# Fitting a minibinder to a helical surface of glutamate racemase

This site on glutamate racemase poses a problem of shape and charge. Its helices present alanines, prolines, valines and a leucine, interspersed with polar and charged residues. A binder must cover mostly small nonpolar side chains while leaving nearby charges paired or in water.

The target sequence is: MAVALINPNSTAAMTATMTEVARHAAPELSIEGITSTKAPAAIQGPTDGAAAEPYLLELVSQTAAQGAEGIIIGCFDDTALLAASKRVPCPVVGIGQTAFHYAALRNWSFSVVTTLSVSVPVIEANIAAQGLTGFQRRVRASDVPVLELEHAPEAAAQRILQEALVAQEQDQIDALILGCAGMTTVVEKVRNALDIPVIDPVVCATQSLRWLLSR

The starting 72-residue minibinder is: NPDGNYDPAELREAIALIEALARSVDRGELTEDGIEEFAEVIRAKSPGPPVDEAYERLDAAIERWRERQAAQ

Computed backbone of the complex, before any changes:
């Protein structure tokens, strides 16, 4: 089954990393990563999301016309998810959307650790729009910009881990969601340090499509 | 939509974003530039008249923020 993972930002290394994780999570799916090369290099808050949207929607339409049976939007902000879903007949899922629903299906309260403070209200709005605020505790900024995960991965991982440990201690949660596509590179480090499940949104989106397509 | 109807999902997203911004402003999480950029994006994407109450909540939060800045 042909699945496209579309990265709404222009950072090809993030696309490659997400695609590798998705292929491992569902090896029976034919997953192809697509980078939105004209978009901003990172999506941090609503201004970047708005700038990325027209390029993403064009790619969504093209990919479905080329025979994609499912589409993953590879940004935790779920950039243009509703609009993308309306453009094409195949399922379109977001990595944020599916992470929130996975926690809800498990009856887990959760916190999110994301990049910058400007991303927090976007994520909170997305949880509320999905009707899942009853499961949310905190959406926390780590103050690690998206591109720092690429450029200074060790320092970025330590800062994300520090915030994840604070969330585990303070938020009274069942699980932690890593709230950026680029954080898939630090999942194992965070899991090894925490006593609660750590949710990888790329895995959630891939498994959700596996389920939606089995029908 | 020419008859004034709107997509309920679009309305939910617009209201949720406006209200999340208002809460973030009240928590002191955004700079003045961040607040203005957010508000500009939201107004450009507004789905129509039913969001007026949410905008009133946002405007009130921004006014409280301005009062806190003036008190410094």
């Amino acid at each position: 089954m042909a699945v496209a993972l579309i990265n709404p930002n222009s950072t090809a290394a993030m696309t490659a990393t997400m695609t590798e994780v998705a292929r491992h999570a569902a090896p029976e799916l034919s997953i192809e990563g697509i980078t939105s090369t004209k978009a901003p290099a990172a999506i941090q808050g609503p201004t970047d999301g708005a700038a990325a949207e027209p390029y993403l929607l064009e790619l969504v339409s093209q990919t479905a016309a080329q025979g994609a049976e499912g589409i993953i939007i590879g940004c935790f902000d779920d950039t243009a998810l509703l609009a993308a879903s309306k453009r094409v007949p195949c399922p379109v899922v977001g990595i944020g959307q599916t992470a929130f629903h996975y926690a809800a299906l498990r009856n887990w309260s959760f916190s999110v650790v994301t990049t910058l403070s400007v991303s927090v209200p976007v994520i909170e709005a997305n949880i509320a729009a999905q009707g899942l605020t009853g499961f949310q505790r905190r959406v926390r900024a780590s103050d690690v910009p998206v591109l720092e995960l690429e450029h200074a991965p060790e320092a970025a991982a330590q800062r994300i881990l520090q915030e994840a440990l604070v969330a585990q201690e303070q938020d009274q949660i069942d699980a932690l969601i890593l709230g950026c596509a680029g954080m898939t590179t630090v999942v194992e480090k965070v899991r090894n340090a925490l006593d609660i499940p750590v949710i990888d949104p790329v895995v959630c989106a891939t498994q959700s499509l596996r389920w939606l397509l089995s029908r | 939509n020419p008859d004034g109807n709107y997509d309920p999902a679009e309305l939910r997203e617009a209201i949720a974003l406006i209200e999340a911004l208002a809460r973030s402003v009240d928590r002191g999480e955004l700079t003045e530039d961040g607040i203005e950029e957010f508000a500009e994006v939201i107004r450009a994407k507004s789905p129509g008249p039913p969001v007026d109450e949410a905008y009133e909540r946002l405007d009130a939060a921004i006014e409280r923020w301005r009062e806190r800045q003036a008190a410094q």

All structures and outcomes here are computed predictions, so real binding may differ.

Initially, binder helix 1 lies against target Leu82 and the stretch from Pro121 to Ala129, while helix 2 reaches target Pro46 and Thr47. Salt bridges engage target Glu53, Lys86 and Glu124. Every substitution is in the binder, and each variant is compared with the parent sequence, meaning the best design so far.

## p.Glu10Asp, p.Ala16Gly, p.Glu37Gln and p.Val41Gln

Together, these substitutions are predicted to diminish binding greatly. In the parent sequence, binder Glu10 pairs with target Lys86, Ala16 meets target Ala125 and Ala129, Glu37 grazes target Thr47, and Val41 covers target Pro46 and Thr47. The variant cannot be placed reliably. A shorter acid, a helix-loosening glycine or a polar replacement for valine could each contribute.

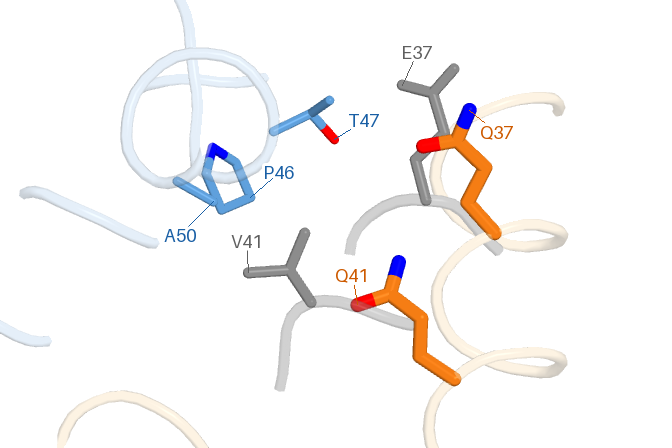
Substitutions p.Val41Gln and p.Glu37Gln are overlaid on the earlier pose, with old side chains gray, new ones orange, and target Pro46, Thr47 and Ala50 blue. Dashes in these pictures mark polar contacts in a single prediction; a bond that most other predictions lack is treated as absent in the text.

## p.Arg12Lys, p.Ala16Val, p.Leu17Ile and p.Arg27Gln

Predicted affinity decreases sharply with this set. Beforehand, binder Ala16 and Leu17 rest on target Ala125, Arg12 skims target Ala129, and Arg27 pairs with target Glu124. No dependable arrangement emerges afterward. Glutamine removes a charge, and beta-branched valine and isoleucine suit helices less well, but these effects cannot be separated.

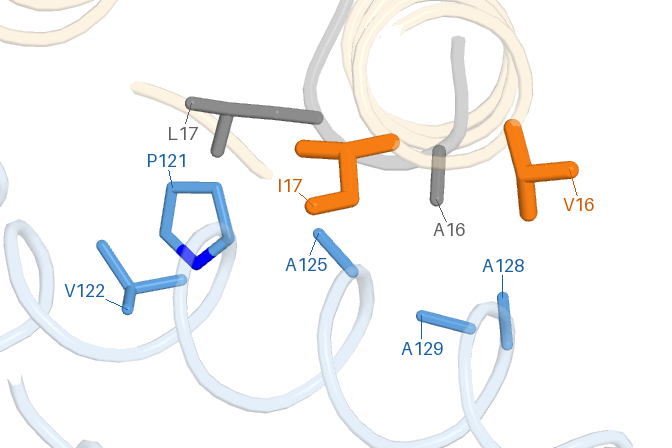
Substitutions p.Ala16Val and p.Leu17Ile appear with target Pro121, Val122, Ala125, Ala128 and Ala129.

## p.Asp3Thr

The p.Asp3Thr variant is predicted to bind much more weakly. Binder Asp3 sits in a loop without any persistent target contact, yet replacing it leaves the binder's placement uncertain. The contacts do not explain this result.

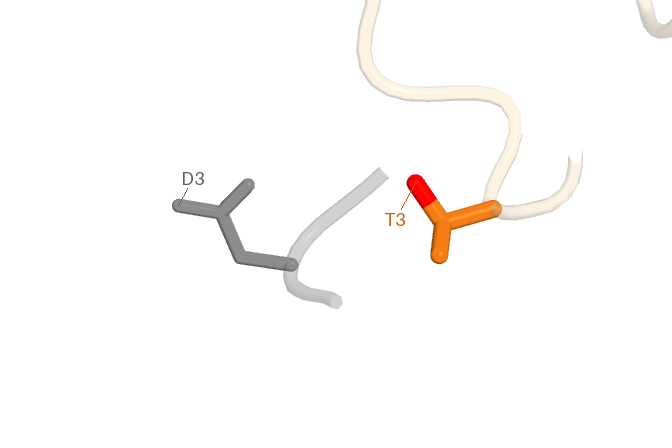
Substitution p.Asp3Thr is overlaid on the earlier pose, with no target residue near enough to draw.

## p.Glu13Val

With p.Glu13Val, predicted binding is reduced. Binder Glu13, in helix 1, lies against target Leu82, whereas valine only brushes target Leu82 and Ala129. Glutamate's methylene groups can make nonpolar contacts, and valine may lack the reach to replace them in this setting.

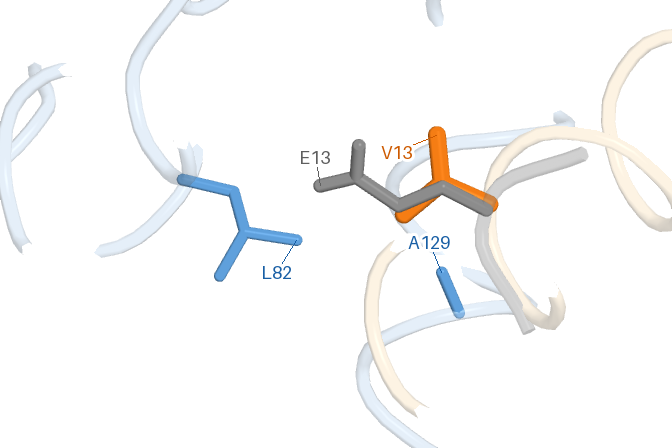
Substitution p.Glu13Val is shown beside target Leu82 and Ala129.

## p.Leu17Trp, p.Ser24Tyr, p.Phe38Val and p.Lys45Tyr

This combination is predicted to diminish binding severely. Originally, binder Leu17 contacts target Ala125, Ser24 and Phe38 meet target Pro121, and Lys45 pairs with target Glu53. The variant has no trustworthy modelled position. Crowding by the new aromatic rings and loss of the lysine's charge are both plausible causes.

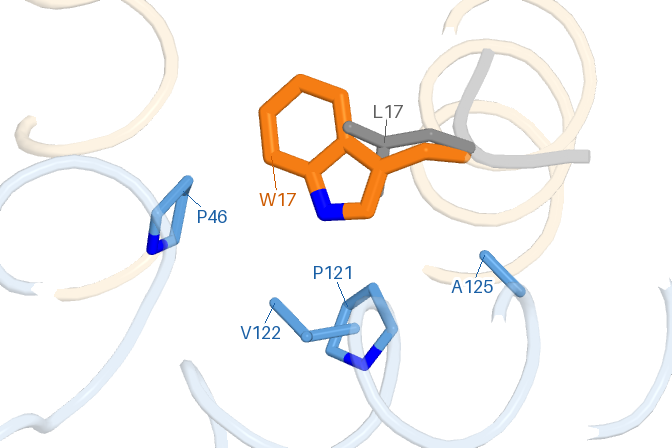
Substitution p.Leu17Trp appears with target Pro46, Pro121, Val122 and Ala125.

## p.Phe38Ser

On its own, p.Phe38Ser is predicted to boost binding greatly. Binder Phe38, in helix 2, touches target Pro46, Val118, Pro121 and Val122, and serine retains only Pro46. Elsewhere, however, binder Leu17 gains target Val122, Arg23 forms a salt bridge with target Glu124, and Leu30 reaches target Ser117.

One inference is that the ring props the proteins apart, so a residue rich in contacts can still hinder its neighbours. The earlier valine is also smaller, but its companion substitutions may mask any benefit. The Ser38 variant becomes the parent sequence.

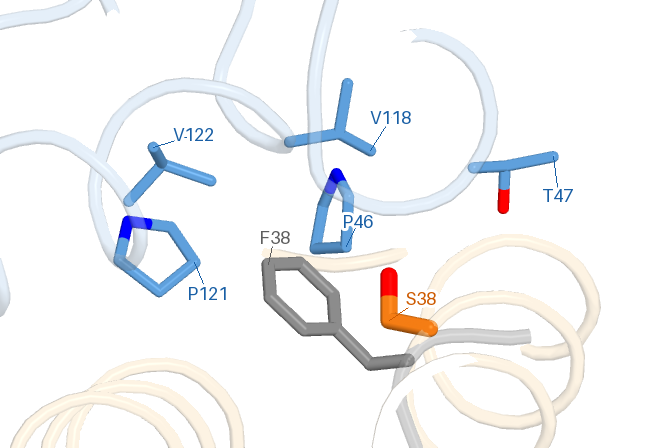
Substitution p.Phe38Ser is shown among target Pro46, Thr47, Val118, Pro121 and Val122.

## p.Glu10Arg, p.Arg23Pro, p.Leu30Phe and p.Lys45Arg

Predicted binding is strongly reduced by this group. In the parent sequence, binder Glu10, Arg23 and Lys45 pair with target Lys86, Glu124 and Glu53 respectively, while Leu30 covers target Ser117 and Val118. The variant's placement is unreliable. Charge reversal opposite a lysine and proline within helix 1 are likely liabilities, though neither is tested alone.

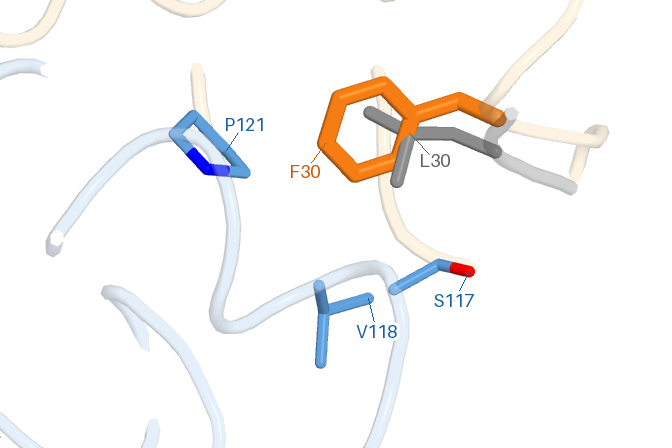
Substitution p.Leu30Phe is overlaid on the earlier pose beside target Ser117, Val118 and Pro121.

## p.Glu13Leu

Substitution p.Glu13Leu leaves predicted binding essentially unchanged. The side chain trades target Leu82 for target Ala129, and binder Val41 loses contact with target Pro46. The added hydrophobicity seems to relocate packing without a net gain, and the parent sequence keeps Glu13.

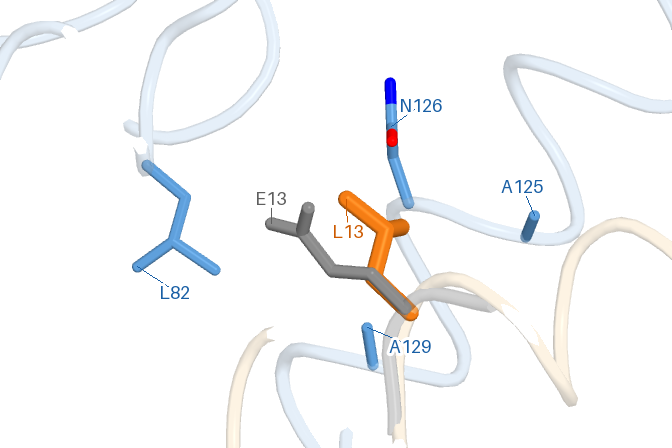
Substitution p.Glu13Leu appears with target Leu82, Ala125, Asn126 and Ala129.

## p.Glu13Tyr, p.Ser24Tyr, p.Ala44Glu and p.Lys45Ala

This variant is predicted to bind far more weakly. Binder Tyr13 exchanges target Leu82 for Asn126 and Ala129, Tyr24 adds target Val120 to Pro121, and position 44 stays out of contact. Meanwhile, binder Ala45 cannot pair with target Glu53, and Val41 loses target Pro46. The new aromatic contacts apparently fail to offset the losses.

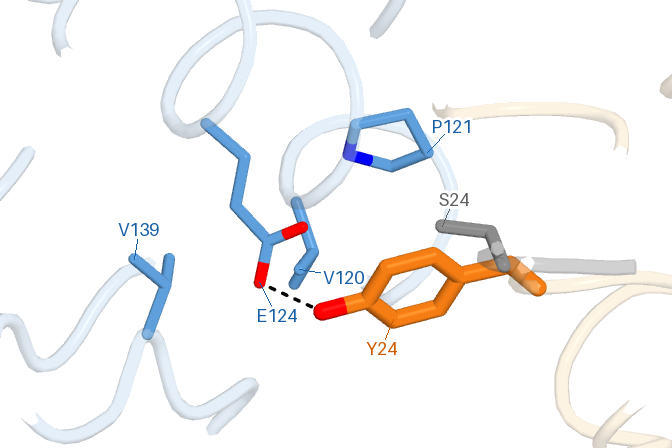
Substitution p.Ser24Tyr is shown with target Val120, Pro121, Glu124 and Val139.

## p.Asp7Ser, p.Ala20Ser, p.Ile62Leu and p.Trp65Arg

With these substitutions, predicted affinity decreases steeply. The binder adopts a different pose, in which Ser7 lacks aspartate's salt bridge to target Lys86 and Ser20 lacks alanine's fit against target Pro121 and Ala125. Binder positions 62 and 65, in helix 3, make no lasting target contact in either design, although they could influence the fold.

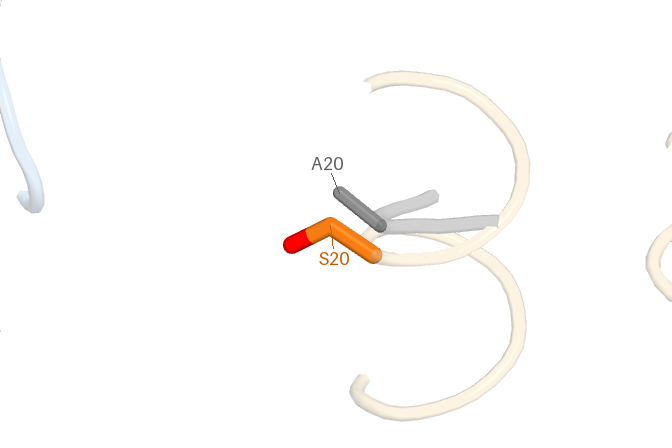
Substitution p.Ala20Ser is shown with the old binder overlaid on the new pose and no target residue close enough to draw.

## p.Glu13Val, p.Gly34Glu, p.Pro50Ala and p.Ala71Arg

Predicted affinity increases with this combination. Binder Glu34, in helix 2, reaches target Val118, which glycine does not. Binder Val13 keeps only glancing contact with target Leu82 and Ala129, while positions 50 and 71 remain off the interface.

Replacing glycine may add packing and steady the helix, but no variant isolates that change. Since p.Glu13Val alone reduces predicted binding in the starting design, it may simply be a passenger here. All four substitutions enter the parent sequence.

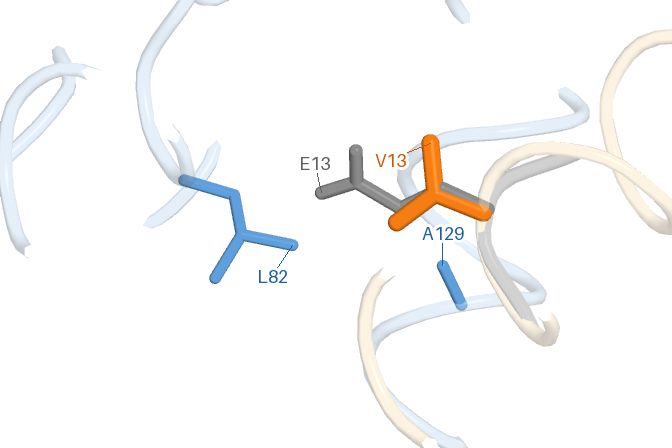
Substitution p.Glu13Val appears near target Leu82 and Ala129.

## p.Leu21Phe

The p.Leu21Phe variant is predicted to bind more tightly. Binder Leu21, in helix 1, scarcely reaches target Pro121, whereas phenylalanine settles against it. Binder Glu10 also adds packing to its salt bridge with target Lys86. Aromatic rings often associate favorably with proline, which may explain the gain. Phe21 is carried forward.

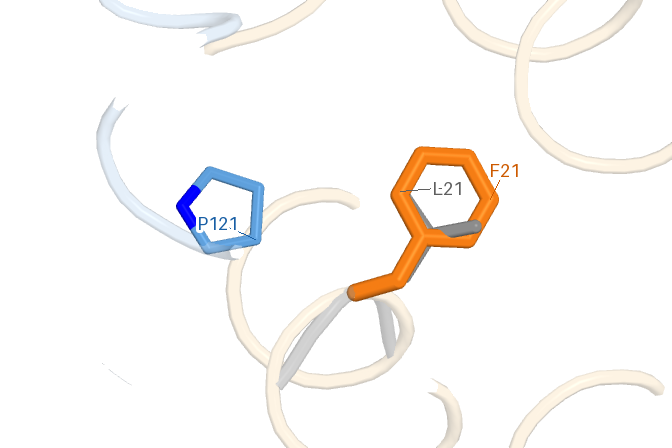
Substitution p.Leu21Phe is shown beside target Pro121.

## p.Val41Ala

Predicted binding is about the same with p.Val41Ala. Binder Val41 now rests against target Thr47 and Ala50, and alanine only skims these and target Pro46. A backbone hydrogen bond appears between binder Glu37 and target Thr47, perhaps compensating for the lost packing. The parent sequence retains valine.

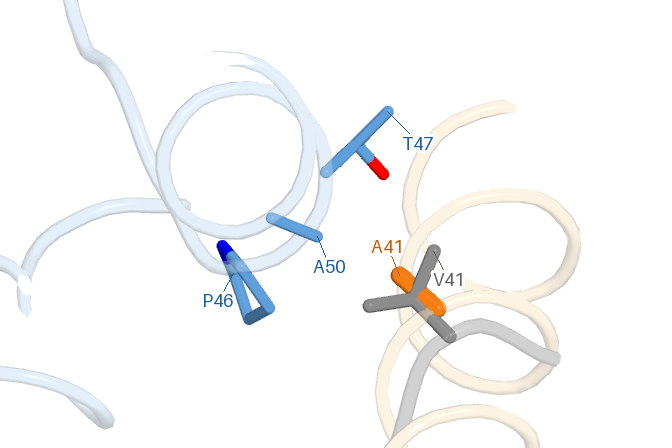
Substitution p.Val41Ala appears with target Pro46, Thr47 and Ala50.

## p.Glu37Asn

Substitution p.Glu37Asn is predicted to diminish binding. Binder Glu37, in helix 2, has marginal contact with target Thr47, while Asn37 makes a backbone hydrogen bond to it. These contacts do not account for the decline. Asparagine's lower helix propensity or the lost charge might.

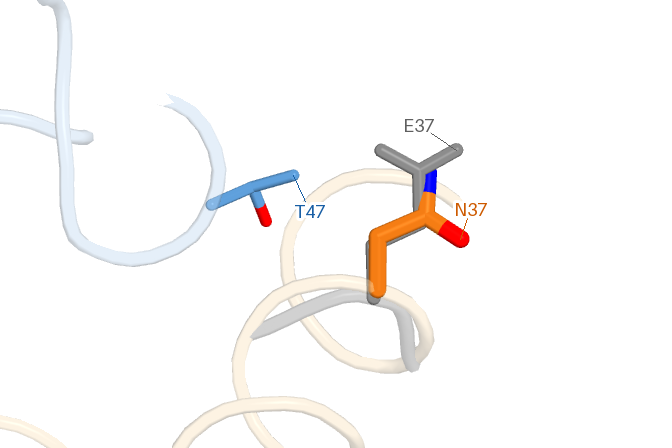
Substitution p.Glu37Asn is shown next to target Thr47.

## p.Asp3Glu, p.Phe21Leu, p.Val41Ala and p.Lys45Ala

Taken together, these changes reduce predicted binding. Binder position 3 stays off the interface, and Leu21 still meets target Pro121. Binder Ala41 again packs loosely as Glu37 gains its backbone hydrogen bond to target Thr47. The salt bridge from binder position 45 to target Glu53 disappears, as does packing between binder Glu10 and target Lys86. Because p.Val41Ala alone is neutral, the other substitutions are the likelier causes.

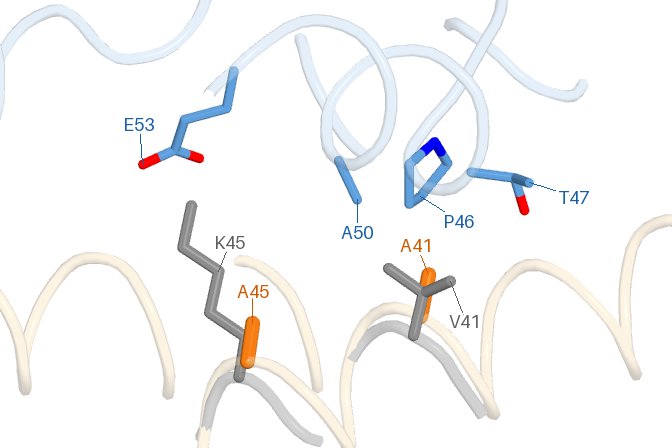
Substitutions p.Val41Ala and p.Lys45Ala appear with target Pro46, Thr47, Ala50 and Glu53.

## p.Val13Ile

Predicted affinity holds roughly steady with p.Val13Ile. Where binder Val13 brushes target Leu82 and Ala129, the longer isoleucine lies against target Ala125, Asn126 and Ala129. However, binder Glu10 loses its packing against target Lys86, possibly cancelling the gain. Val13 stays in the parent sequence.

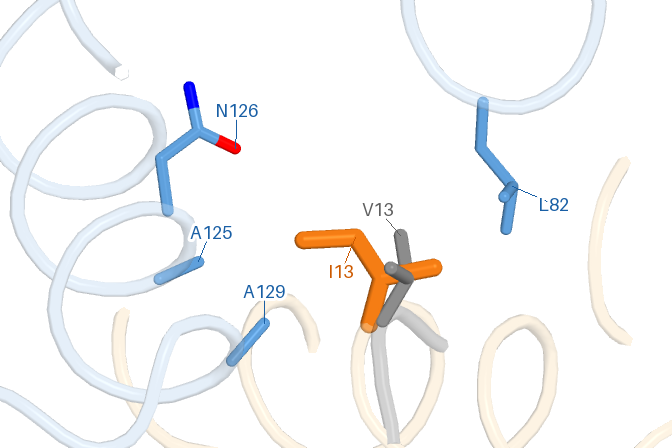
Substitution p.Val13Ile is shown with target Leu82, Ala125, Asn126 and Ala129.

## p.Arg27Lys

The p.Arg27Lys variant is predicted to bind about as tightly as the parent sequence. Either side chain bridges from binder helix 1 to target Glu124, suggesting that positive charge matters more here than the group carrying it. Arginine is retained.

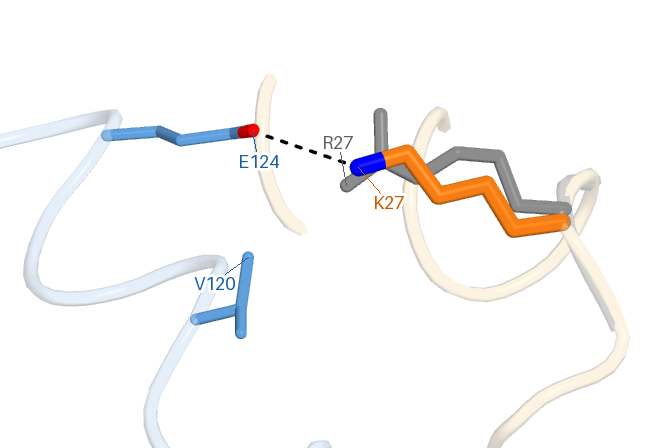
Substitution p.Arg27Lys appears beside target Val120 and Glu124.

## p.Leu30Ser

With p.Leu30Ser, predicted affinity decreases. Binder Leu30 extends from a loop onto target Ser117 and Val118, and the small, polar serine holds neither. Binder Phe21 also loses its packing against target Pro121, and Arg23 its salt bridge to target Glu124. The leucine may therefore help seat the neighbouring helix, and it is kept.

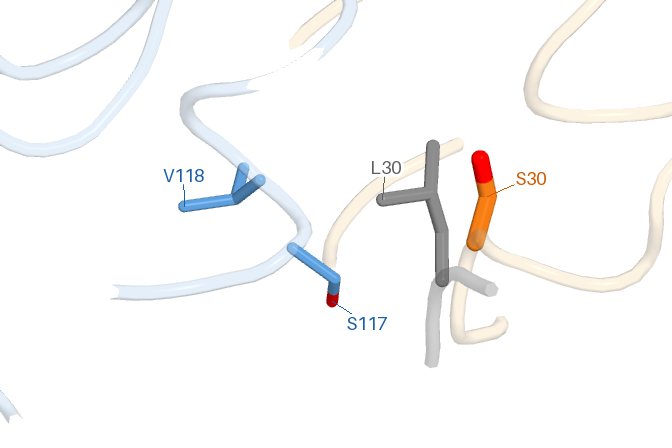
Substitution p.Leu30Ser is shown with target Ser117 and Val118.

## The resulting design and what this target wants

The best design overall is: NPDGNYDPAELRVAIALIEAFARSVDRGELTEDEIEESAEVIRAKSPGPAVDEAYERLDAAIERWRERQARQ

It carries p.Glu13Val, p.Leu21Phe, p.Gly34Glu, p.Phe38Ser, p.Pro50Ala and p.Ala71Arg. It is predicted to bind much more tightly than the starting design, and its interface is modelled with confidence.

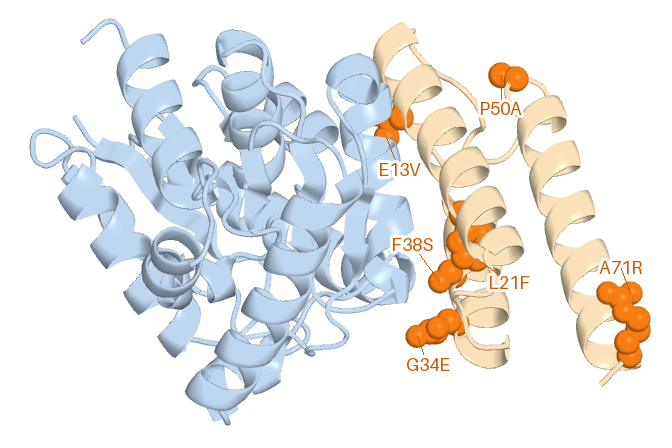
The whole final complex shows the target in pale blue, the binder in pale orange, and side chains that differ from the start as orange spheres.

The predictions favor close, largely nonpolar coverage of the target surface from Ser117 to Ala125, supplied by binder Ala16, Leu17, Ala20, Phe21, Ser24, Leu30 and Glu34. Single substitutions give the clearest support for a small serine at binder position 38, an aromatic ring at 21 facing target Pro121, and a hydrophobic leucine at 30. Binder Ser38 and Ile42 also cover target Pro46, while Ala9 and Glu10 cover target Leu82.

Around this packing, the favored designs keep complementary charges: binder Asp7 and Glu10 for target Lys86, Arg23 and Arg27 for target Glu124, and Lys45 for target Glu53. These charges are removed only in combinations, so their individual worth is uncertain. The binder tolerates lysine at 27 and alanine at 41, and extra hydrophobic bulk at 13 brings no clear gain.

The predictions disfavor phenylalanine at binder position 38, serine at 30, asparagine at 37 and, for unexplained reasons, threonine at 3. More tentatively, they argue against breaking salt bridges or placing glycine or proline in helix 1. Overall, they favor side chains sized to let their neighbours reach the target too.